# Mutating a nanobody against a cyanobacterial PIN domain protein

The target is a PIN domain-containing protein from Cyanophyceae, and the sequence used may be a single domain of it.

Target sequence: MKPVFADASYWIALFNRNDDLHAIAAELHRSIEAQNTRIITREMVLTEFLNFFTQAVGRTRQQAANSAMETRQYPNITVIPQTTELFDRALNLYTQRPDKQWSLTDCSSFVLMQDLEIQAALTHDKHFEQAGFQVLMRKVTD

Starting nanobody: QVQLQESGGGLVQPGGSLRLSCAASGTKISDLIMGWYRQAPGKERELVASIILEDGTDYAESVEGRFTISRDNVKNTLYLQMNSLKPEDTAMYYCRDILYNSWGQGTQVTVSS

The site on the target spans strands (Ile40, Ile77 to Ile80), helices (Glu85, Leu86, Arg89, Leu112, Asp115, Leu116) and loops (Lys2, Pro3, Arg38, Pro81, Thr83, Glu117).

All structures and outcomes here are computed predictions, not experimental measurements. Numbering is sequential along each chain and follows no antibody scheme. Each trial mutates the running best nanobody and is compared with it.

## Trial 1: leucine 53 to asparagine, glutamate 54 to aspartate

The modelled interface improves, and both CDR2 mutations are carried forward. The starting design has no reliable placement on the target, whereas this one settles with Asn53 grazing target Thr78. Asp54 has no lasting partner, so these sparse contacts hardly explain the gain.

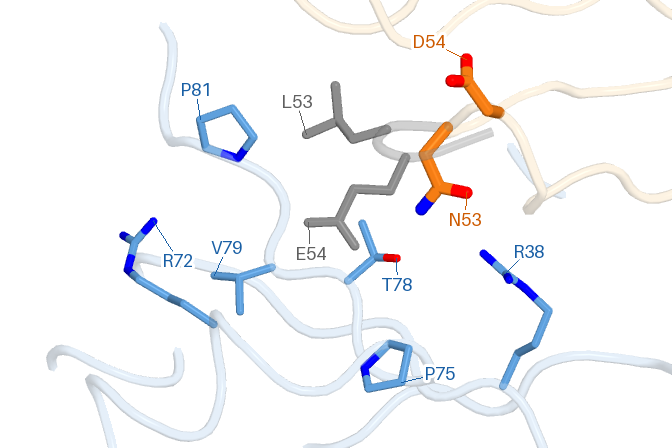
Leucine 53 to asparagine and glutamate 54 to aspartate near target Arg38, Thr78 and Val79, with old side chains gray, new ones orange and target residues blue. Only one of the repeated predictions is pictured each time, with dashes for its possible hydrogen bonds; the discussion ignores those that don't recur across predictions.

## Trial 2: isoleucine 98 to leucine, leucine 99 to proline

This CDR3 pair underperforms badly in silico and is dropped. Beforehand, Ile98 rests against target Leu116, while Leu99 lies on target Pro81 and Thr83 and hydrogen-bonds to Thr83 through its backbone. The variant cannot be placed reliably. Proline, which is rigid and lacks an amide hydrogen, may disrupt that backbone contact, though neither mutation is tested alone.

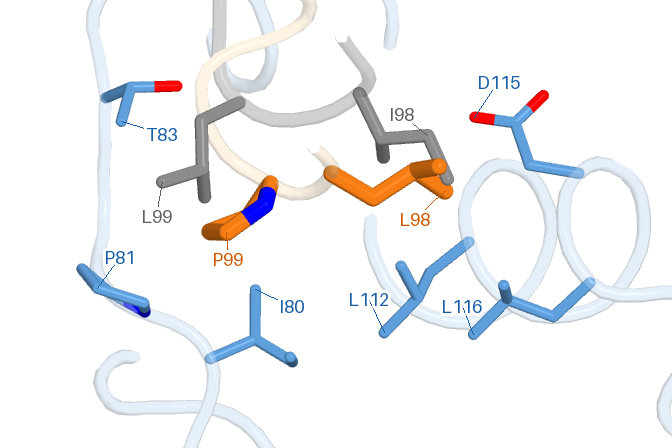
Isoleucine 98 to leucine and leucine 99 to proline, with target Pro81, Thr83 and Leu116.

## Trial 3: isoleucine 52 to leucine

The variant is expected to be a far stronger binder and becomes the running best. In CDR2, Ile52 lies against target Thr78 alone, whereas Leu52 also reaches the hydrophobic Ile40 and Leu116. Its neighbours engage too: Asn53 hydrogen-bonds to the backbone of target Val79, and Asp54 gains a salt bridge to target Arg38 and a hydrogen bond to Thr78. Moving the side chain's branch one carbon outward probably seats the whole loop better.

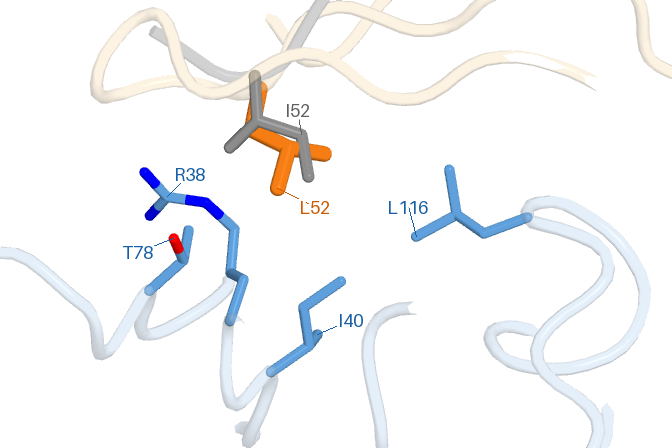
Isoleucine 52 to leucine, with target Ile40, Thr78 and Leu116.

## Trial 4: asparagine 53 to glycine, aspartate 54 to glutamate

The modelled interface deteriorates, so the running best stands. Both positions lose their polar links to target Val79, Arg38 and Thr78, and binder Leu52 leaves Thr78. A new backbone hydrogen bond from binder Thr57 to Arg38 does not compensate. Glutamate keeps the charge, which suggests that geometry also matters here.

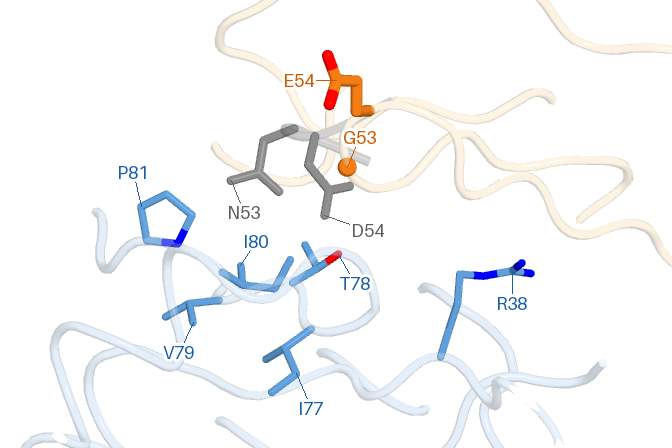
Asparagine 53 to glycine and aspartate 54 to glutamate, with target Arg38, Thr78 and Val79.

## Trial 5: aspartate 58 to glutamate, arginine 96 to valine

A far weaker binder is expected, and neither mutation is kept. In the running best, Asp58 in CDR2 touches target Pro3, and Arg96 in CDR3 forms a salt bridge with target Asp115 despite the target's like-charged Arg89 nearby. The variant has no dependable binding mode, plausibly because valine cannot make that bridge, although Glu58 may contribute.

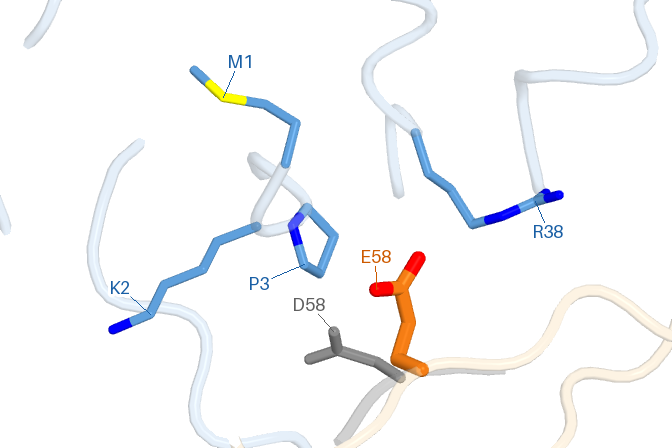
Aspartate 58 to glutamate, with target Lys2 and Pro3.

## Trial 6: isoleucine 33 to arginine

This CDR1 mutation underperforms severely in silico and is discarded. Ile33 makes a hydrophobic contact with target Ile80, and with arginine the model finds no convincing complex. A long, charged side chain probably suits this nonpolar spot poorly.

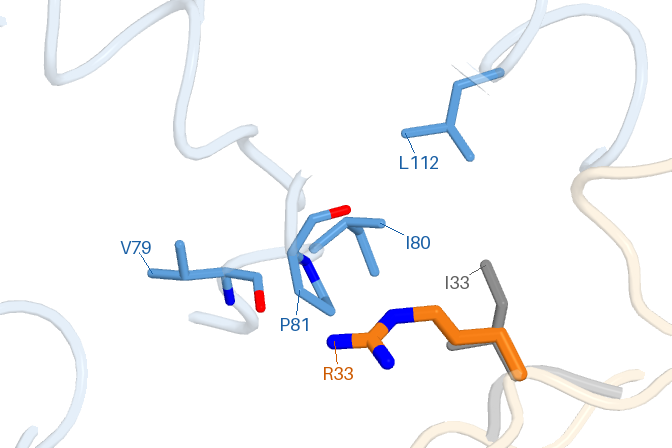
Isoleucine 33 to arginine, overlaid on the earlier design's pose, with target Ile80 and Leu112.

## Trial 7: leucine 52 to aspartate, asparagine 101 to aspartate

The modelled interface deteriorates sharply, and the pair is dropped. Leu52 starts among target Ile40, Thr78 and Leu116, with Asn101 of CDR3 against target Arg89; afterwards the placement is uncertain. Asp101 might in principle attract Arg89, but burying a charge at position 52 would likely cost more.

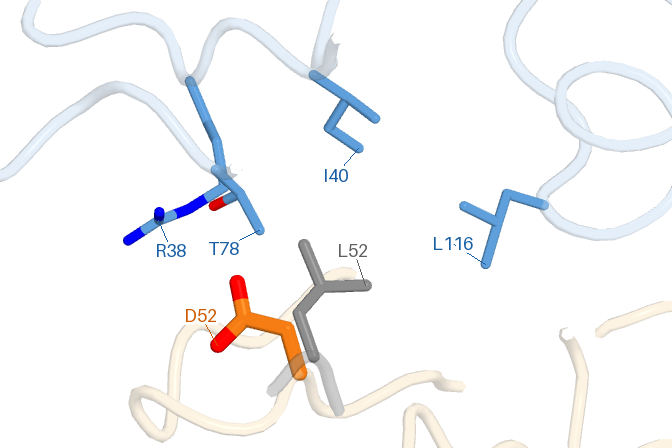
Leucine 52 to aspartate, overlaid on the earlier design's pose, with target Ile40, Thr78 and Leu116.

## Trial 8: glycine 56 to phenylalanine, aspartate 58 to arginine

This design is expected to be a much weaker binder and is set aside. Before the change, Gly56 just brushes target Arg38 and Asp58 sits on target Pro3; after it, no reliable complex emerges. The added bulk in CDR2, or a positive charge near target Lys2 and Arg38, could be responsible.

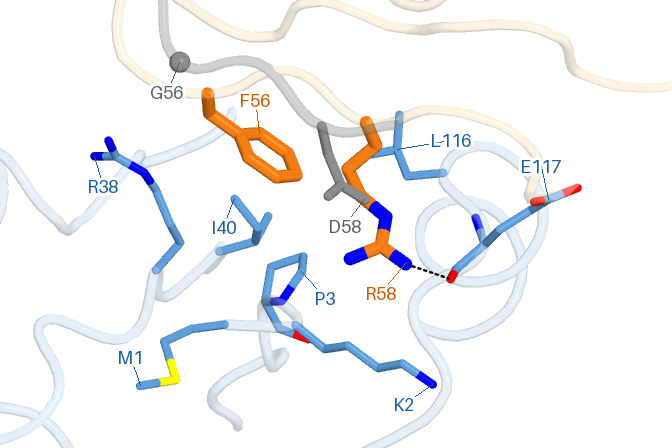
Glycine 56 to phenylalanine and aspartate 58 to arginine, with target Lys2, Pro3 and Arg38.

## Trial 9: aspartate 58 to asparagine

Performance in silico is about level, and Asp58 stays. Asparagine keeps the contact with target Pro3, although binder Tyr59 loses its backbone hydrogen bond to target Lys2. The negative charge seems dispensable when the shape is preserved.

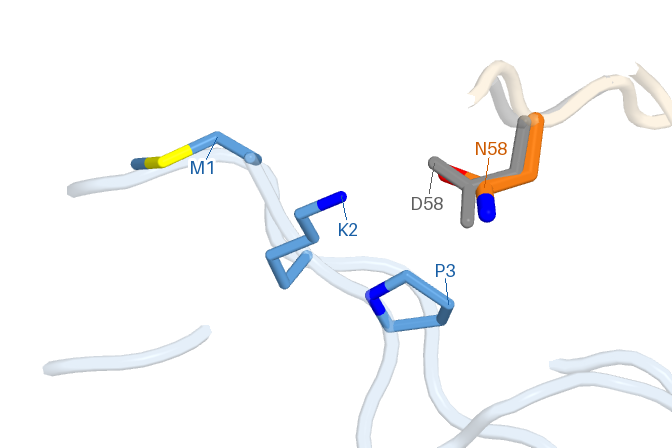
Aspartate 58 to asparagine, with target Met1, Lys2 and Pro3.

## Trial 10: leucine 52 to glutamine

The modelled interface deteriorates greatly, so leucine remains. Its contacts with target Ile40, Thr78 and Leu116 give way to an unsettled complex. Even an uncharged polar side chain of similar size appears unsuited to this largely hydrophobic patch.

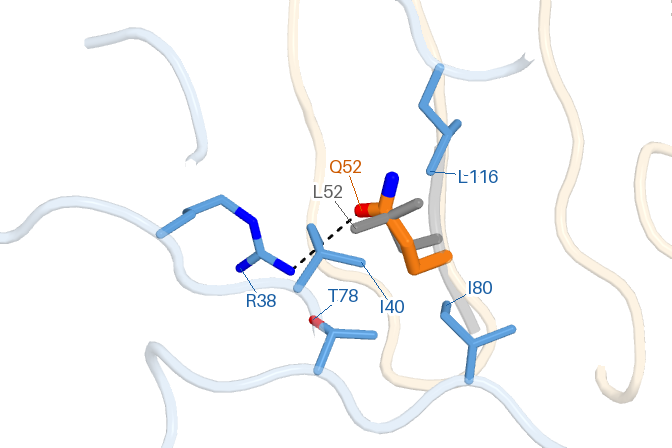
Leucine 52 to glutamine, with target Ile40, Thr78 and Leu116.

## Trial 11: asparagine 53 to arginine, aspartate 58 to glycine

The pair underperforms by a wide margin in silico and is not kept. Asn53 bonds to the backbone of target Val79 and Asp58 touches target Pro3, but the variant has no trustworthy orientation. Arginine may be too long to reproduce that bond, while glycine leaves no side chain for Pro3.

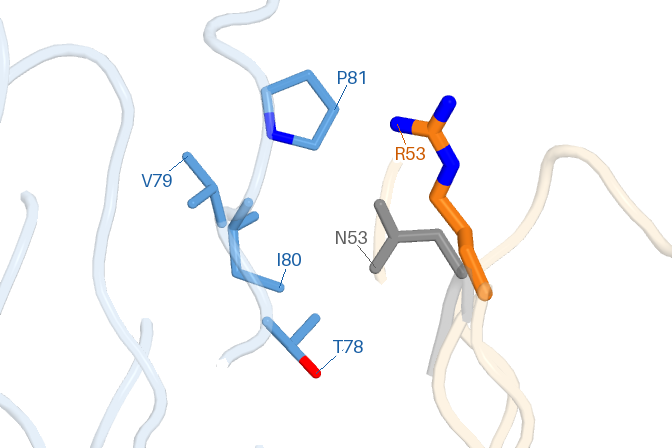
Asparagine 53 to arginine, with target Thr78, Val79 and Ile80.

## Trial 12: asparagine 53 to proline, isoleucine 98 to valine

The result is expected to be a weaker binder, leaving the running best unchanged. Proline cannot donate the hydrogen bond to target Val79. Nearby, binder Leu52 loses target Leu116, and Asp54 no longer presses against target Thr78. Val98 keeps isoleucine's contacts with target Asp115 and Leu116, so position 53 is the likelier, though unproven, cause.

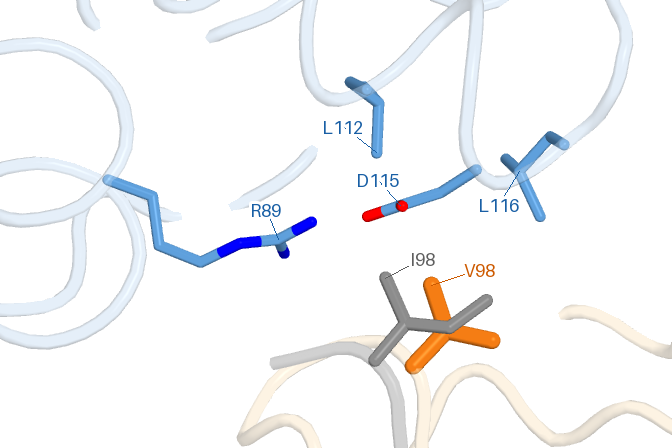
Isoleucine 98 to valine, with target Asp115 and Leu116.

## Trial 13: aspartate 31 to glutamate

The modelled interface is essentially unchanged, and the mutation is not adopted. Neither side chain at this CDR1 position holds a contact with the target, which probably explains the indifference. Binder Arg96 gains packing against target Asp115 without evident benefit.

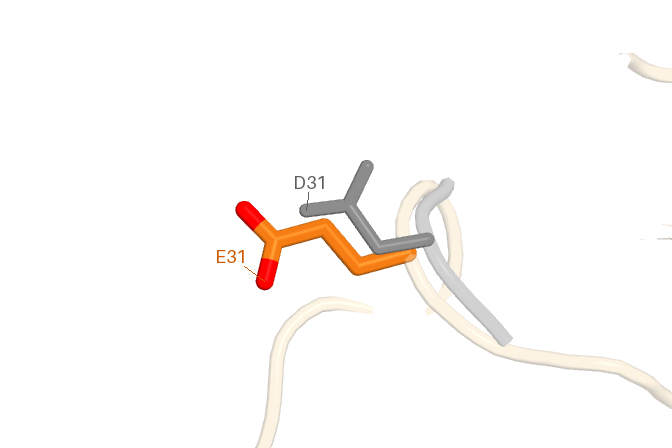
Aspartate 31 to glutamate, with no target residue near enough to draw.

## Trial 14: leucine 99 to phenylalanine

This mutation strongly underperforms in silico and is discarded. Phenylalanine still covers target Pro81 and Thr83 and also reaches Leu86. However, its backbone hydrogen bond to Thr83 disappears, as does binder Tyr100's contact with that residue. The larger ring seems to gain its extra contact by displacing CDR3.

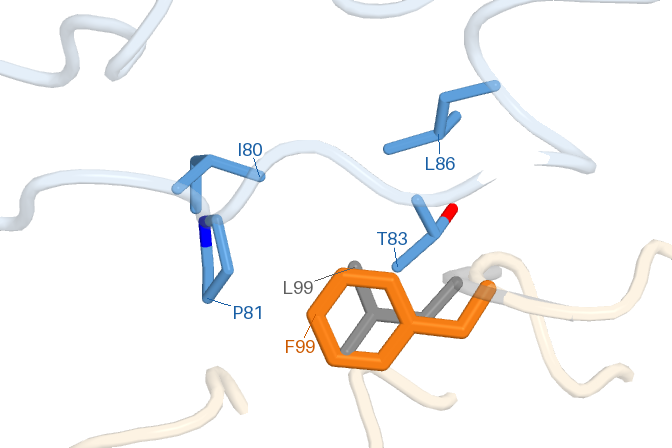
Leucine 99 to phenylalanine, with target Pro81, Thr83 and Leu86.

## Trial 15: serine 50 to alanine, asparagine 53 to arginine

A much weaker binder is expected from this CDR2 pair, which is dropped. In the running best, Ser50 only skims target Leu116 while Asn53 bonds to target Val79; the variant finds no secure placement. Both Arg53 variants fare alike, which casts suspicion on arginine without isolating it.

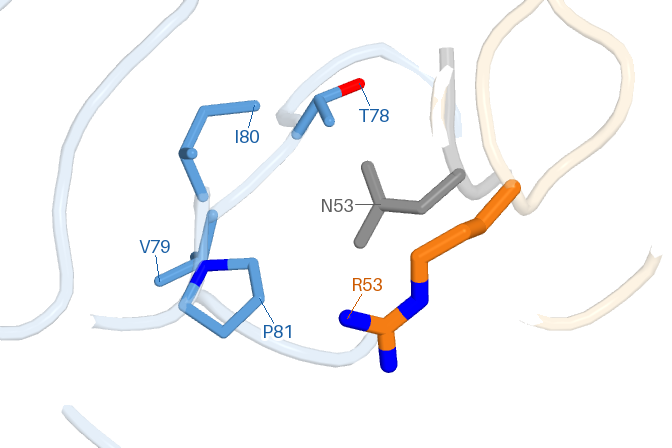
Asparagine 53 to arginine, with target Thr78, Val79 and Pro81.

## Trial 16: isoleucine 33 to valine

The variant outperforms the running best in silico and replaces it. Valine, one carbon smaller, keeps the hydrophobic contact with target Ile80, while binder Leu99 stops packing against target Thr83. A smaller side chain may fit more comfortably, but the contacts do not explain the gain.

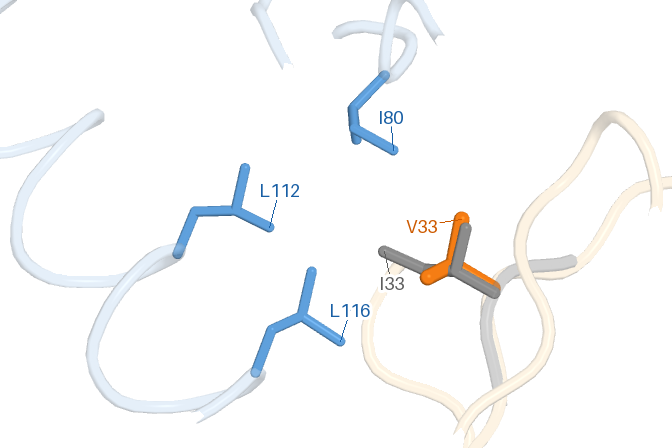
Isoleucine 33 to valine, with target Ile80, Leu112 and Leu116.

## Trial 17: glycine 56 to phenylalanine, isoleucine 98 to valine

The modelled interface improves, and both mutations are kept. Where glycine scarcely reaches target Arg38, Phe56 lies against both Pro3 and Arg38, residues that often pair well with aromatic rings. Val98 retains target Asp115 but loses Leu116. The ring plausibly supplies the gain, which would implicate Arg58 in trial 8, but neither inference is tested directly.

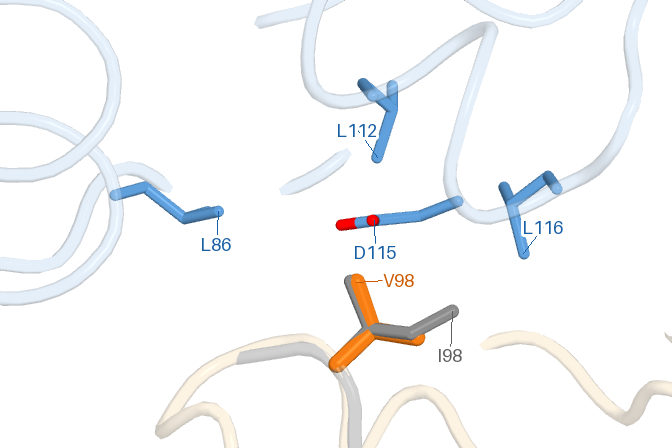
Isoleucine 98 to valine, with target Leu112, Asp115 and Leu116.

## The resulting design

The best design overall comes from trial 17 and is expected to be a far stronger binder than the start, with a confidently predicted interface. It carries Val33, Leu52, Asn53, Asp54, Phe56 and Val98.

Final sequence: QVQLQESGGGLVQPGGSLRLSCAASGTKISDLVMGWYRQAPGKERELVASILNDDFTDYAESVEGRFTISRDNVKNTLYLQMNSLKPEDTAMYYCRDVLYNSWGQGTQVTVSS

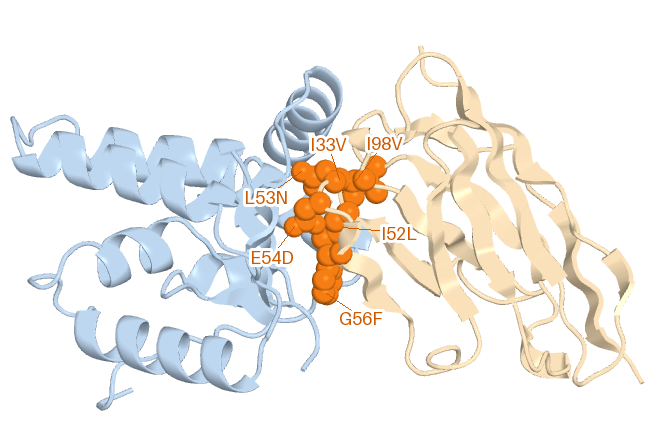
The whole final complex, with the target pale blue, the binder pale orange and side chains that differ from the start as orange spheres.

## What this target wants from a binder

The predictions favor a CDR2 built around leucine at position 52, against target Ile40, Thr78 and Leu116. Beside it they favor short polar side chains: Asn53 for the backbone of target Val79, and Asp54 for target Arg38 and Thr78. An aromatic ring at 56 can cover target Pro3 and Arg38. Position 58 accepts aspartate or asparagine, and in the final model Asp58 forms a salt bridge with target Lys2.

Elsewhere they favor a small hydrophobic residue at 33 against target Ile80, Arg96 paired with target Asp115, valine or isoleucine at 98, and Leu99 with its backbone bonded to target Thr83. Framework residues Tyr37 and Leu47, never mutated, contact the target's Asp115 to Glu117 stretch.

The predictions argue against polar side chains at 52, arginine at 33 and phenylalanine at 99. With less certainty, because these come only in pairs, they also disfavor replacing Asn53, Asp54 or Arg96, and introducing arginine at 58 or proline at 99.